Student: A tryptophan in one of the target's loops stands out at this site. The target is a Rieske (2Fe-2S) protein from Pseudomonadota, and the binder is a nanobody.

Target sequence: MKEILLADFDEIPERGRKIFSVEGVQVGIFRIDDQIYAWRNTCPHQGGPVCQGKLMRAVEERLDDQHRSLGVHFIEGSLNIICPWHGYEFDVRTGRYAGAADLHLIPQPHQVREGKIYVSIDD

Starting nanobody: QVQLQESGGGLVQPGGSLRLSCAASGSSISDKSIGWYRQAPGKQREPVAISVDEDQTVYAEPVKGRFTISRDNAQNKVYLQMNSLKPEDTAVYYCWLRDLIRNDESWGQGTQVTVSS

How do they meet?

Tutor: All structures and binding effects here are computed predictions, not measurements. With each chain numbered sequentially, rather than by an antibody scheme, that tryptophan is the target's Trp85. The binder's framework Tyr37 hydrogen-bonds to its backbone, while framework Pro47 and CDR2's Ile50 and Val58 rest against it. CDR2 also meets the target's Gln52 to Lys54, and CDR3 reaches Met56 and Ile82.

Student: What happens with the binder mutations V52S in CDR2 and I101L in CDR3?

Tutor: The predicted effect is strongly negative. Val52 sits against the target's Gly53, Lys54 and Pro84, while Ile101 grazes Met56, Val59 and Val72. The variant has no reliable placement, and either mutation could be responsible.

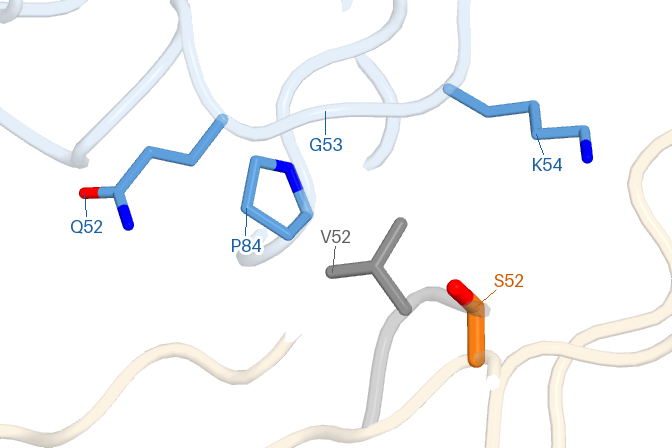
V52S laid onto the earlier pose near Gly53, Lys54 and Pro84, with the old side chain gray, the new one orange and target residues blue. Here and below, any dashes link polar atoms that lie close in one sampled model; the description keeps to bonds found in a majority of the models.

Student: What about Q56R in CDR2?

Tutor: It is predicted to destabilize the complex greatly. Gln56 hydrogen-bonds to the target's Gln52 and lies against it; with arginine, the binding mode becomes uncertain. A longer, positive side chain may be unwelcome near the target's Arg17.

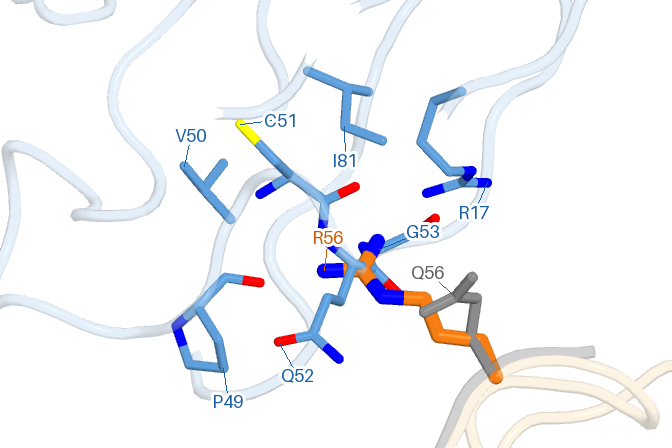
Q56R overlaid on the earlier pose, with target Arg17, Pro49 and Gln52.

Student: And V58S, also in CDR2?

Tutor: The predicted effect is again very negative. Val58 nestles among the target's Pro49, Gln52, Pro84 and Trp85, and the serine variant cannot be placed with confidence. A small hydroxyl group is probably a poor substitute in such a largely nonpolar pocket.

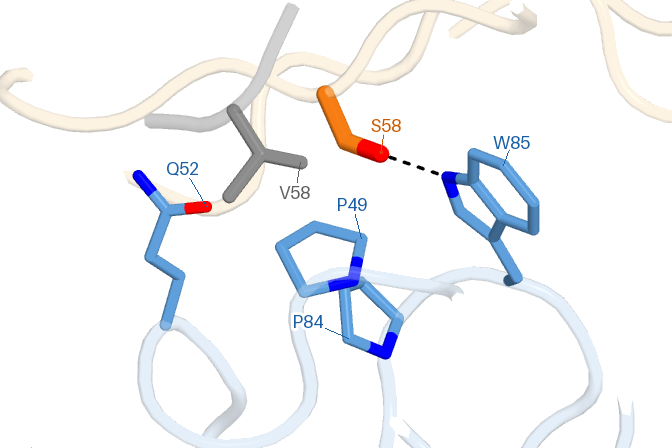
V58S among target Pro49, Gln52, Pro84 and Trp85.

Student: How do D53K and T57I in CDR2 fare together?

Tutor: They are predicted to destabilize the complex severely. Asp53 forms a salt bridge with the target's Lys54, whereas Thr57 only brushes Gln52. No dependable pose emerges. Two facing lysines could repel, though the mutations' effects cannot be separated.

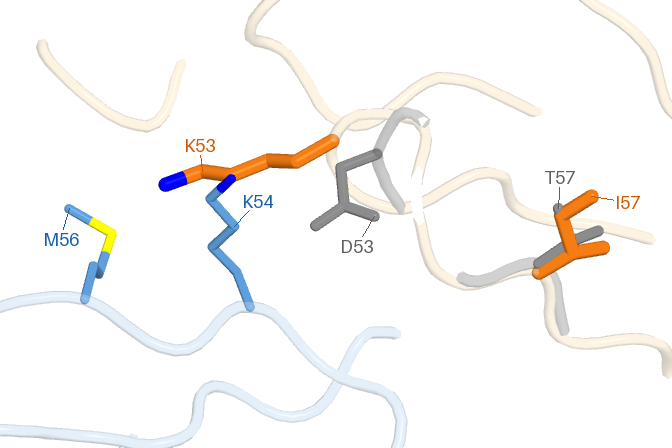
D53K and T57I superimposed on the earlier pose, with target Lys54 and Met56.

Student: What of V52I with Y59I, both in CDR2?

Tutor: This pair has a large negative predicted effect. Isoleucine adds a carbon where Val52 already meets the target's Gly53, Lys54 and Pro84, and Tyr59 has only a glancing contact with Trp85. Crowding is plausible, but the pose is unresolved and neither mutation is isolated.

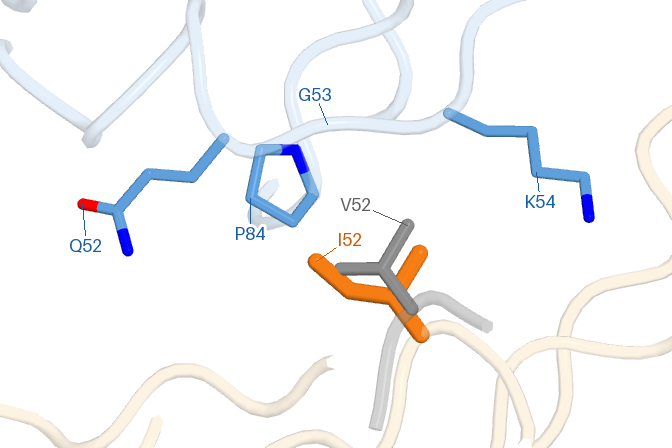
V52I beside target Gln52, Gly53, Lys54 and Pro84.

Student: Does R98K in CDR3 change anything?

Tutor: The predicted effect is about neutral. Arg98 skims the target's His86 and Gly87, and lysine makes no lasting contact. Those light touches appear dispensable, at least while the positive charge remains. The starting design is still the current lead.

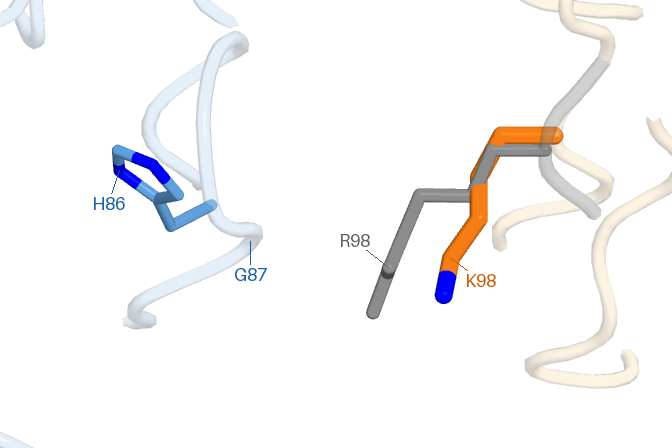
R98K near target His86 and Gly87.

Student: What does D53Q do?

Tutor: It is predicted to destabilize the complex sharply. Neutral glutamine cannot reproduce the salt bridge to the target's Lys54, and the nanobody's position becomes doubtful. With both replacements in view, aspartate's negative charge or short length seems to matter.

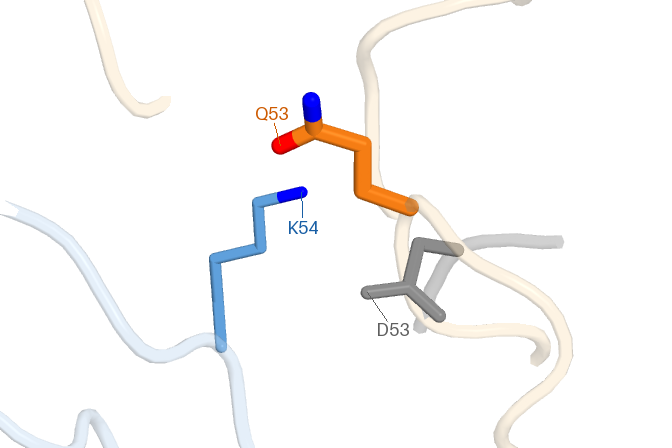
D53Q laid onto the earlier pose beside target Lys54.

Student: Suppose Q56L in CDR2 is combined with L100Y in CDR3?

Tutor: The predicted effect is positive, and this variant becomes the current lead. Leu56 still leans on the target's Gln52, without the hydrogen bond. Tyr100 takes over leucine's contacts with Lys54, Met56 and Ile82, perhaps covering them better with its broad ring. Neither mutation can take sole credit. Val52 loses its packing with Pro84, and Asp53 its salt bridge, so that bridge is not required in every modelled pose.

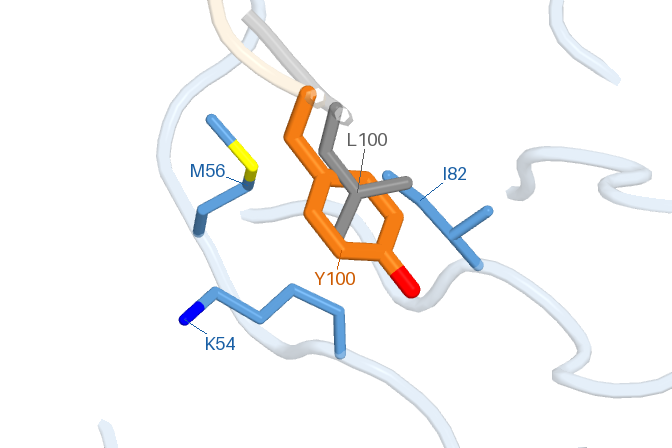
L100Y against target Lys54, Met56 and Ile82.

Student: From there, what does V52H do?

Tutor: The complex is predicted to be far less stable. Val52 in the current lead lies against the target's Gly53 and Lys54, and histidine leaves no trustworthy arrangement. Its ring may be too large so close to the target's backbone.

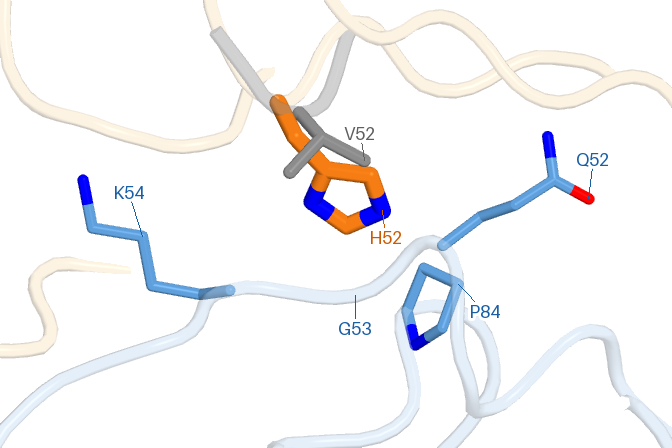
V52H overlaid on the earlier pose near target Gln52, Gly53, Lys54 and Pro84.

Student: And N103K in CDR3?

Tutor: That is predicted to stabilize the complex, and it joins the current lead. Asn103 has no persistent partner, but lysine lies against the target's Val59 and hydrogen-bonds to its backbone. The extra reach probably helps, and nearby Glu89 may favor the positive charge.

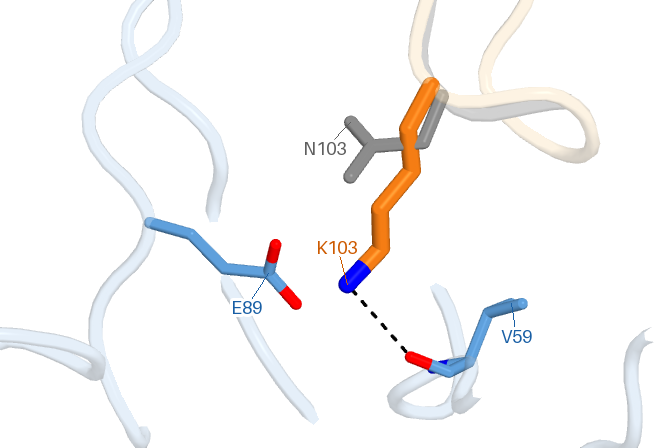
N103K with target Val59 and Glu89.

Student: How does Y59D fare?

Tutor: Predicted stability hardly moves, so it is not kept. Aspartate, like tyrosine, only grazes the target's Trp85, suggesting that the ring contributes little. Elsewhere, the binder's Arg98 gains a hydrogen bond to the target's Cys83 backbone, while Val58 loses its packing with Pro84.

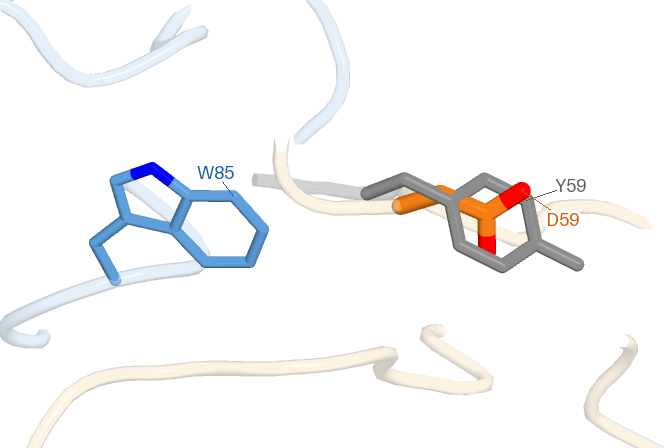
Y59D near target Trp85.

Student: What about V52Y?

Tutor: Its predicted effect is heavily negative. Valine's contacts with the target's Gly53 and Lys54 give way to an uncertain pose. As with histidine, the likely trouble is too much bulk.

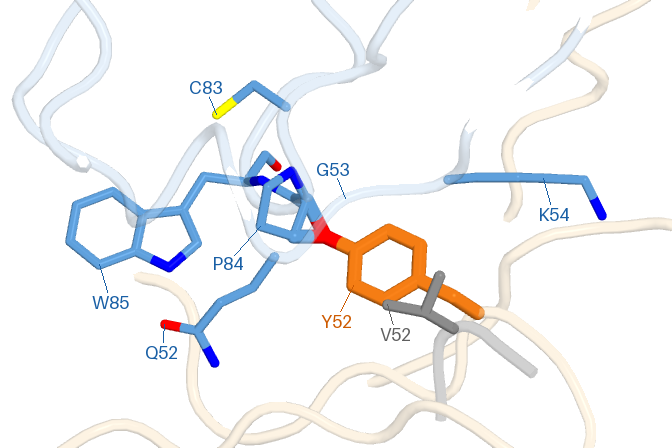
V52Y with target Gln52, Gly53, Lys54, Pro84 and Trp85.

Student: And I50W in CDR2?

Tutor: It is predicted to destabilize the complex substantially. The new tryptophan rests on the target's Trp85 as isoleucine does, and the binder's Arg98 even gains contact with Gly87. The contacts do not explain the loss, though the large ring might strain the fit.

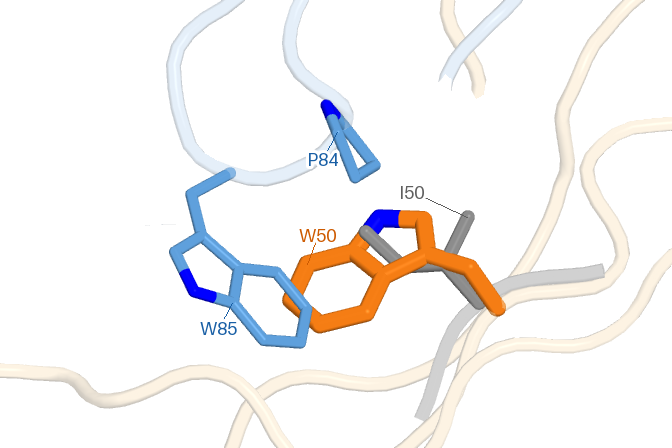
I50W beside target Pro84 and Trp85.

Student: What follows from Y100I?

Tutor: A large negative effect is predicted. Isoleucine scarcely reaches the target's Lys54, Met56 and Ile82, where tyrosine sits snugly. The binder's Val58 also loses Gln52, and Lys103 loses Val59. Salt bridges from Asp53 to Lys54 and Lys103 to Glu89 appear but do not compensate. This patch seems to need the reach of tyrosine, or at least leucine.

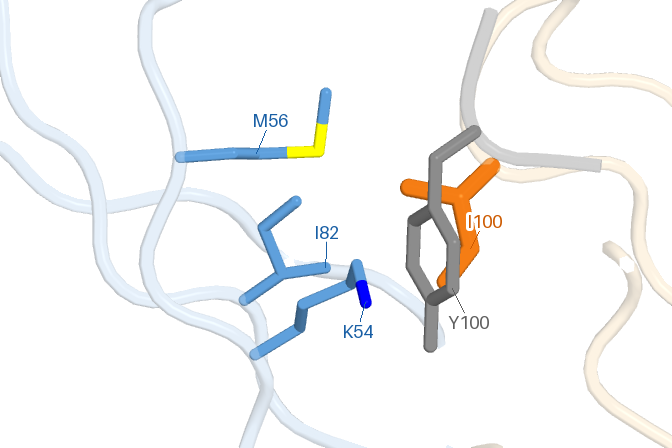
Y100I with target Lys54, Met56 and Ile82.

Student: How does K103R compare?

Tutor: The predicted effect is essentially neutral, and lysine stays. Arginine keeps the hydrogen bond to the target's Val59 backbone, trading the packing there for a salt bridge with Glu89. Either long, positive side chain appears suitable.

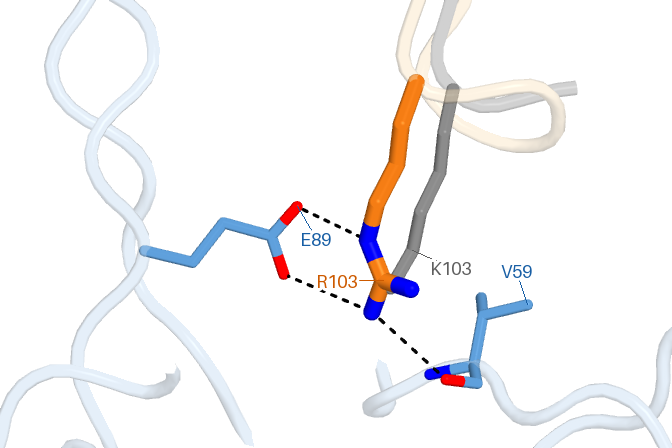
K103R near target Val59 and Glu89.

Student: And R98M?

Tutor: Methionine is predicted to destabilize the complex markedly. Arg98 lightly borders the target from Cys83 to Gly87, while methionine keeps no regular contact. The binder's Val58 loses Gln52, and Lys103 swaps its hydrogen bond to Val59 for a salt bridge with Glu89. Since lysine is tolerated in the starting design, charge may matter here more than direct contact.

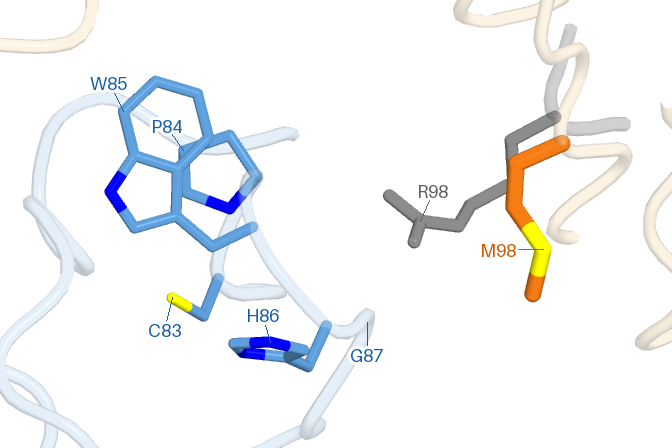
R98M beside target Cys83, Pro84, Trp85, His86 and Gly87.

Student: What does Y59F do?

Tutor: Little changes in the prediction, and the current lead stands. Phenylalanine brushes the target's Trp85 just as tyrosine does, so the hydroxyl seems as dispensable as the ring.

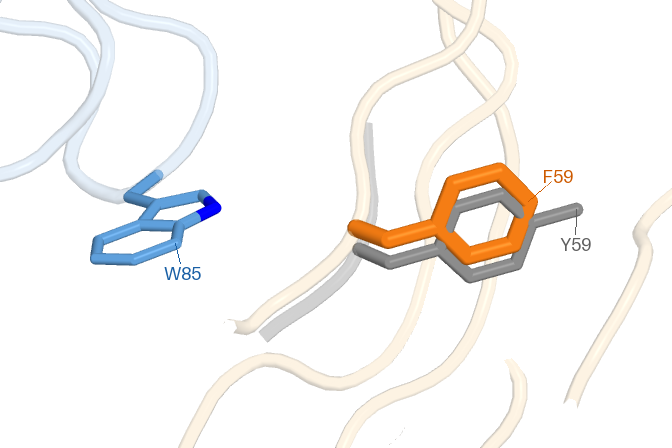
Y59F near target Trp85.

Student: What about V52P?

Tutor: The predicted effect is positive, making this the current lead. Proline only skims the target's Gln52, Lys54 and Pro84, in place of valine's packing on Gly53 and Lys54. However, the binder's Asp53 now lies against Lys54 and regains its salt bridge, and Arg98 settles against Gly87, although Leu56 loses its packing with Gln52. Compact, rigid proline may shape CDR2 so that its neighbor fits better.

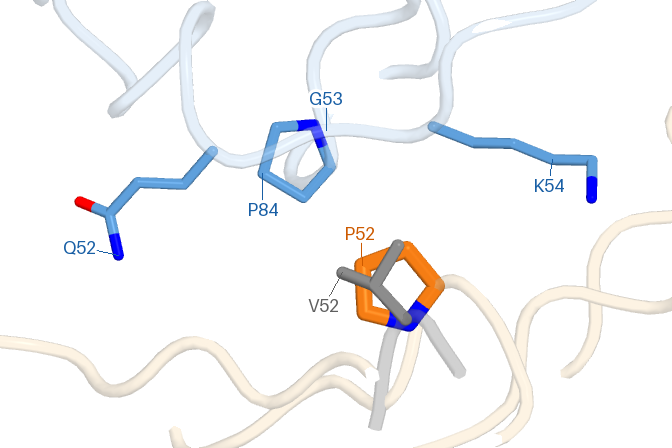
V52P with target Gln52, Gly53, Lys54 and Pro84.

Student: Which design is best overall?

Tutor: That one, carrying V52P, Q56L, L100Y and N103K. Its complex is predicted to be far more stable than the starting one, with a confidently modelled interface. In it, Ile101 rests on the target's Val72 and Phe74, and Lys103 pairs with Glu89.

Final nanobody: QVQLQESGGGLVQPGGSLRLSCAASGSSISDKSIGWYRQAPGKQREPVAISPDEDLTVYAEPVKGRFTISRDNAQNKVYLQMNSLKPEDTAVYYCWLRDYIRKDESWGQGTQVTVSS

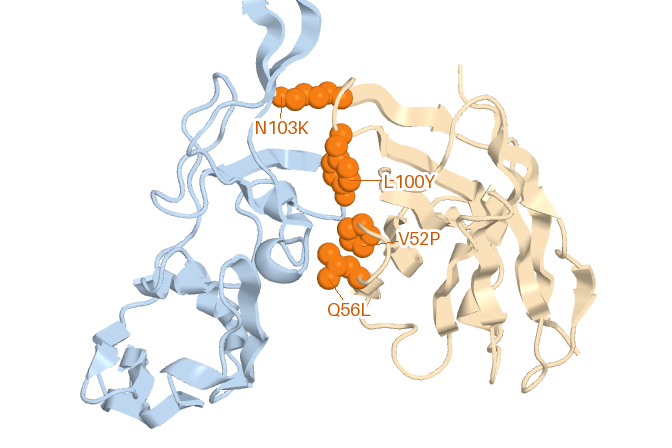
The whole final complex, with the target pale blue, the binder pale orange and side chains that differ from the start as orange spheres.

Student: So what does this target want from a binder?

Tutor: The predictions favor a close fit around its Trp85, using the binder's Tyr37, Pro47, Ile50 and Val58. They disfavor enlarging position 50 to tryptophan or making position 58 small and polar. Position 52 does best with proline, accepts valine and rejects histidine and tyrosine. Aspartate is preferred at 53, facing the target's Lys54. Position 56 accepts glutamine, or leucine alongside Tyr100, but not arginine, while position 59 tolerates quite different side chains.

In CDR3, the predictions favor tyrosine over isoleucine at 100 to cover the target's Lys54, Met56 and Ile82, a positive side chain rather than methionine at 98, and lysine or arginine at 103 to reach the target's Val59 and Glu89.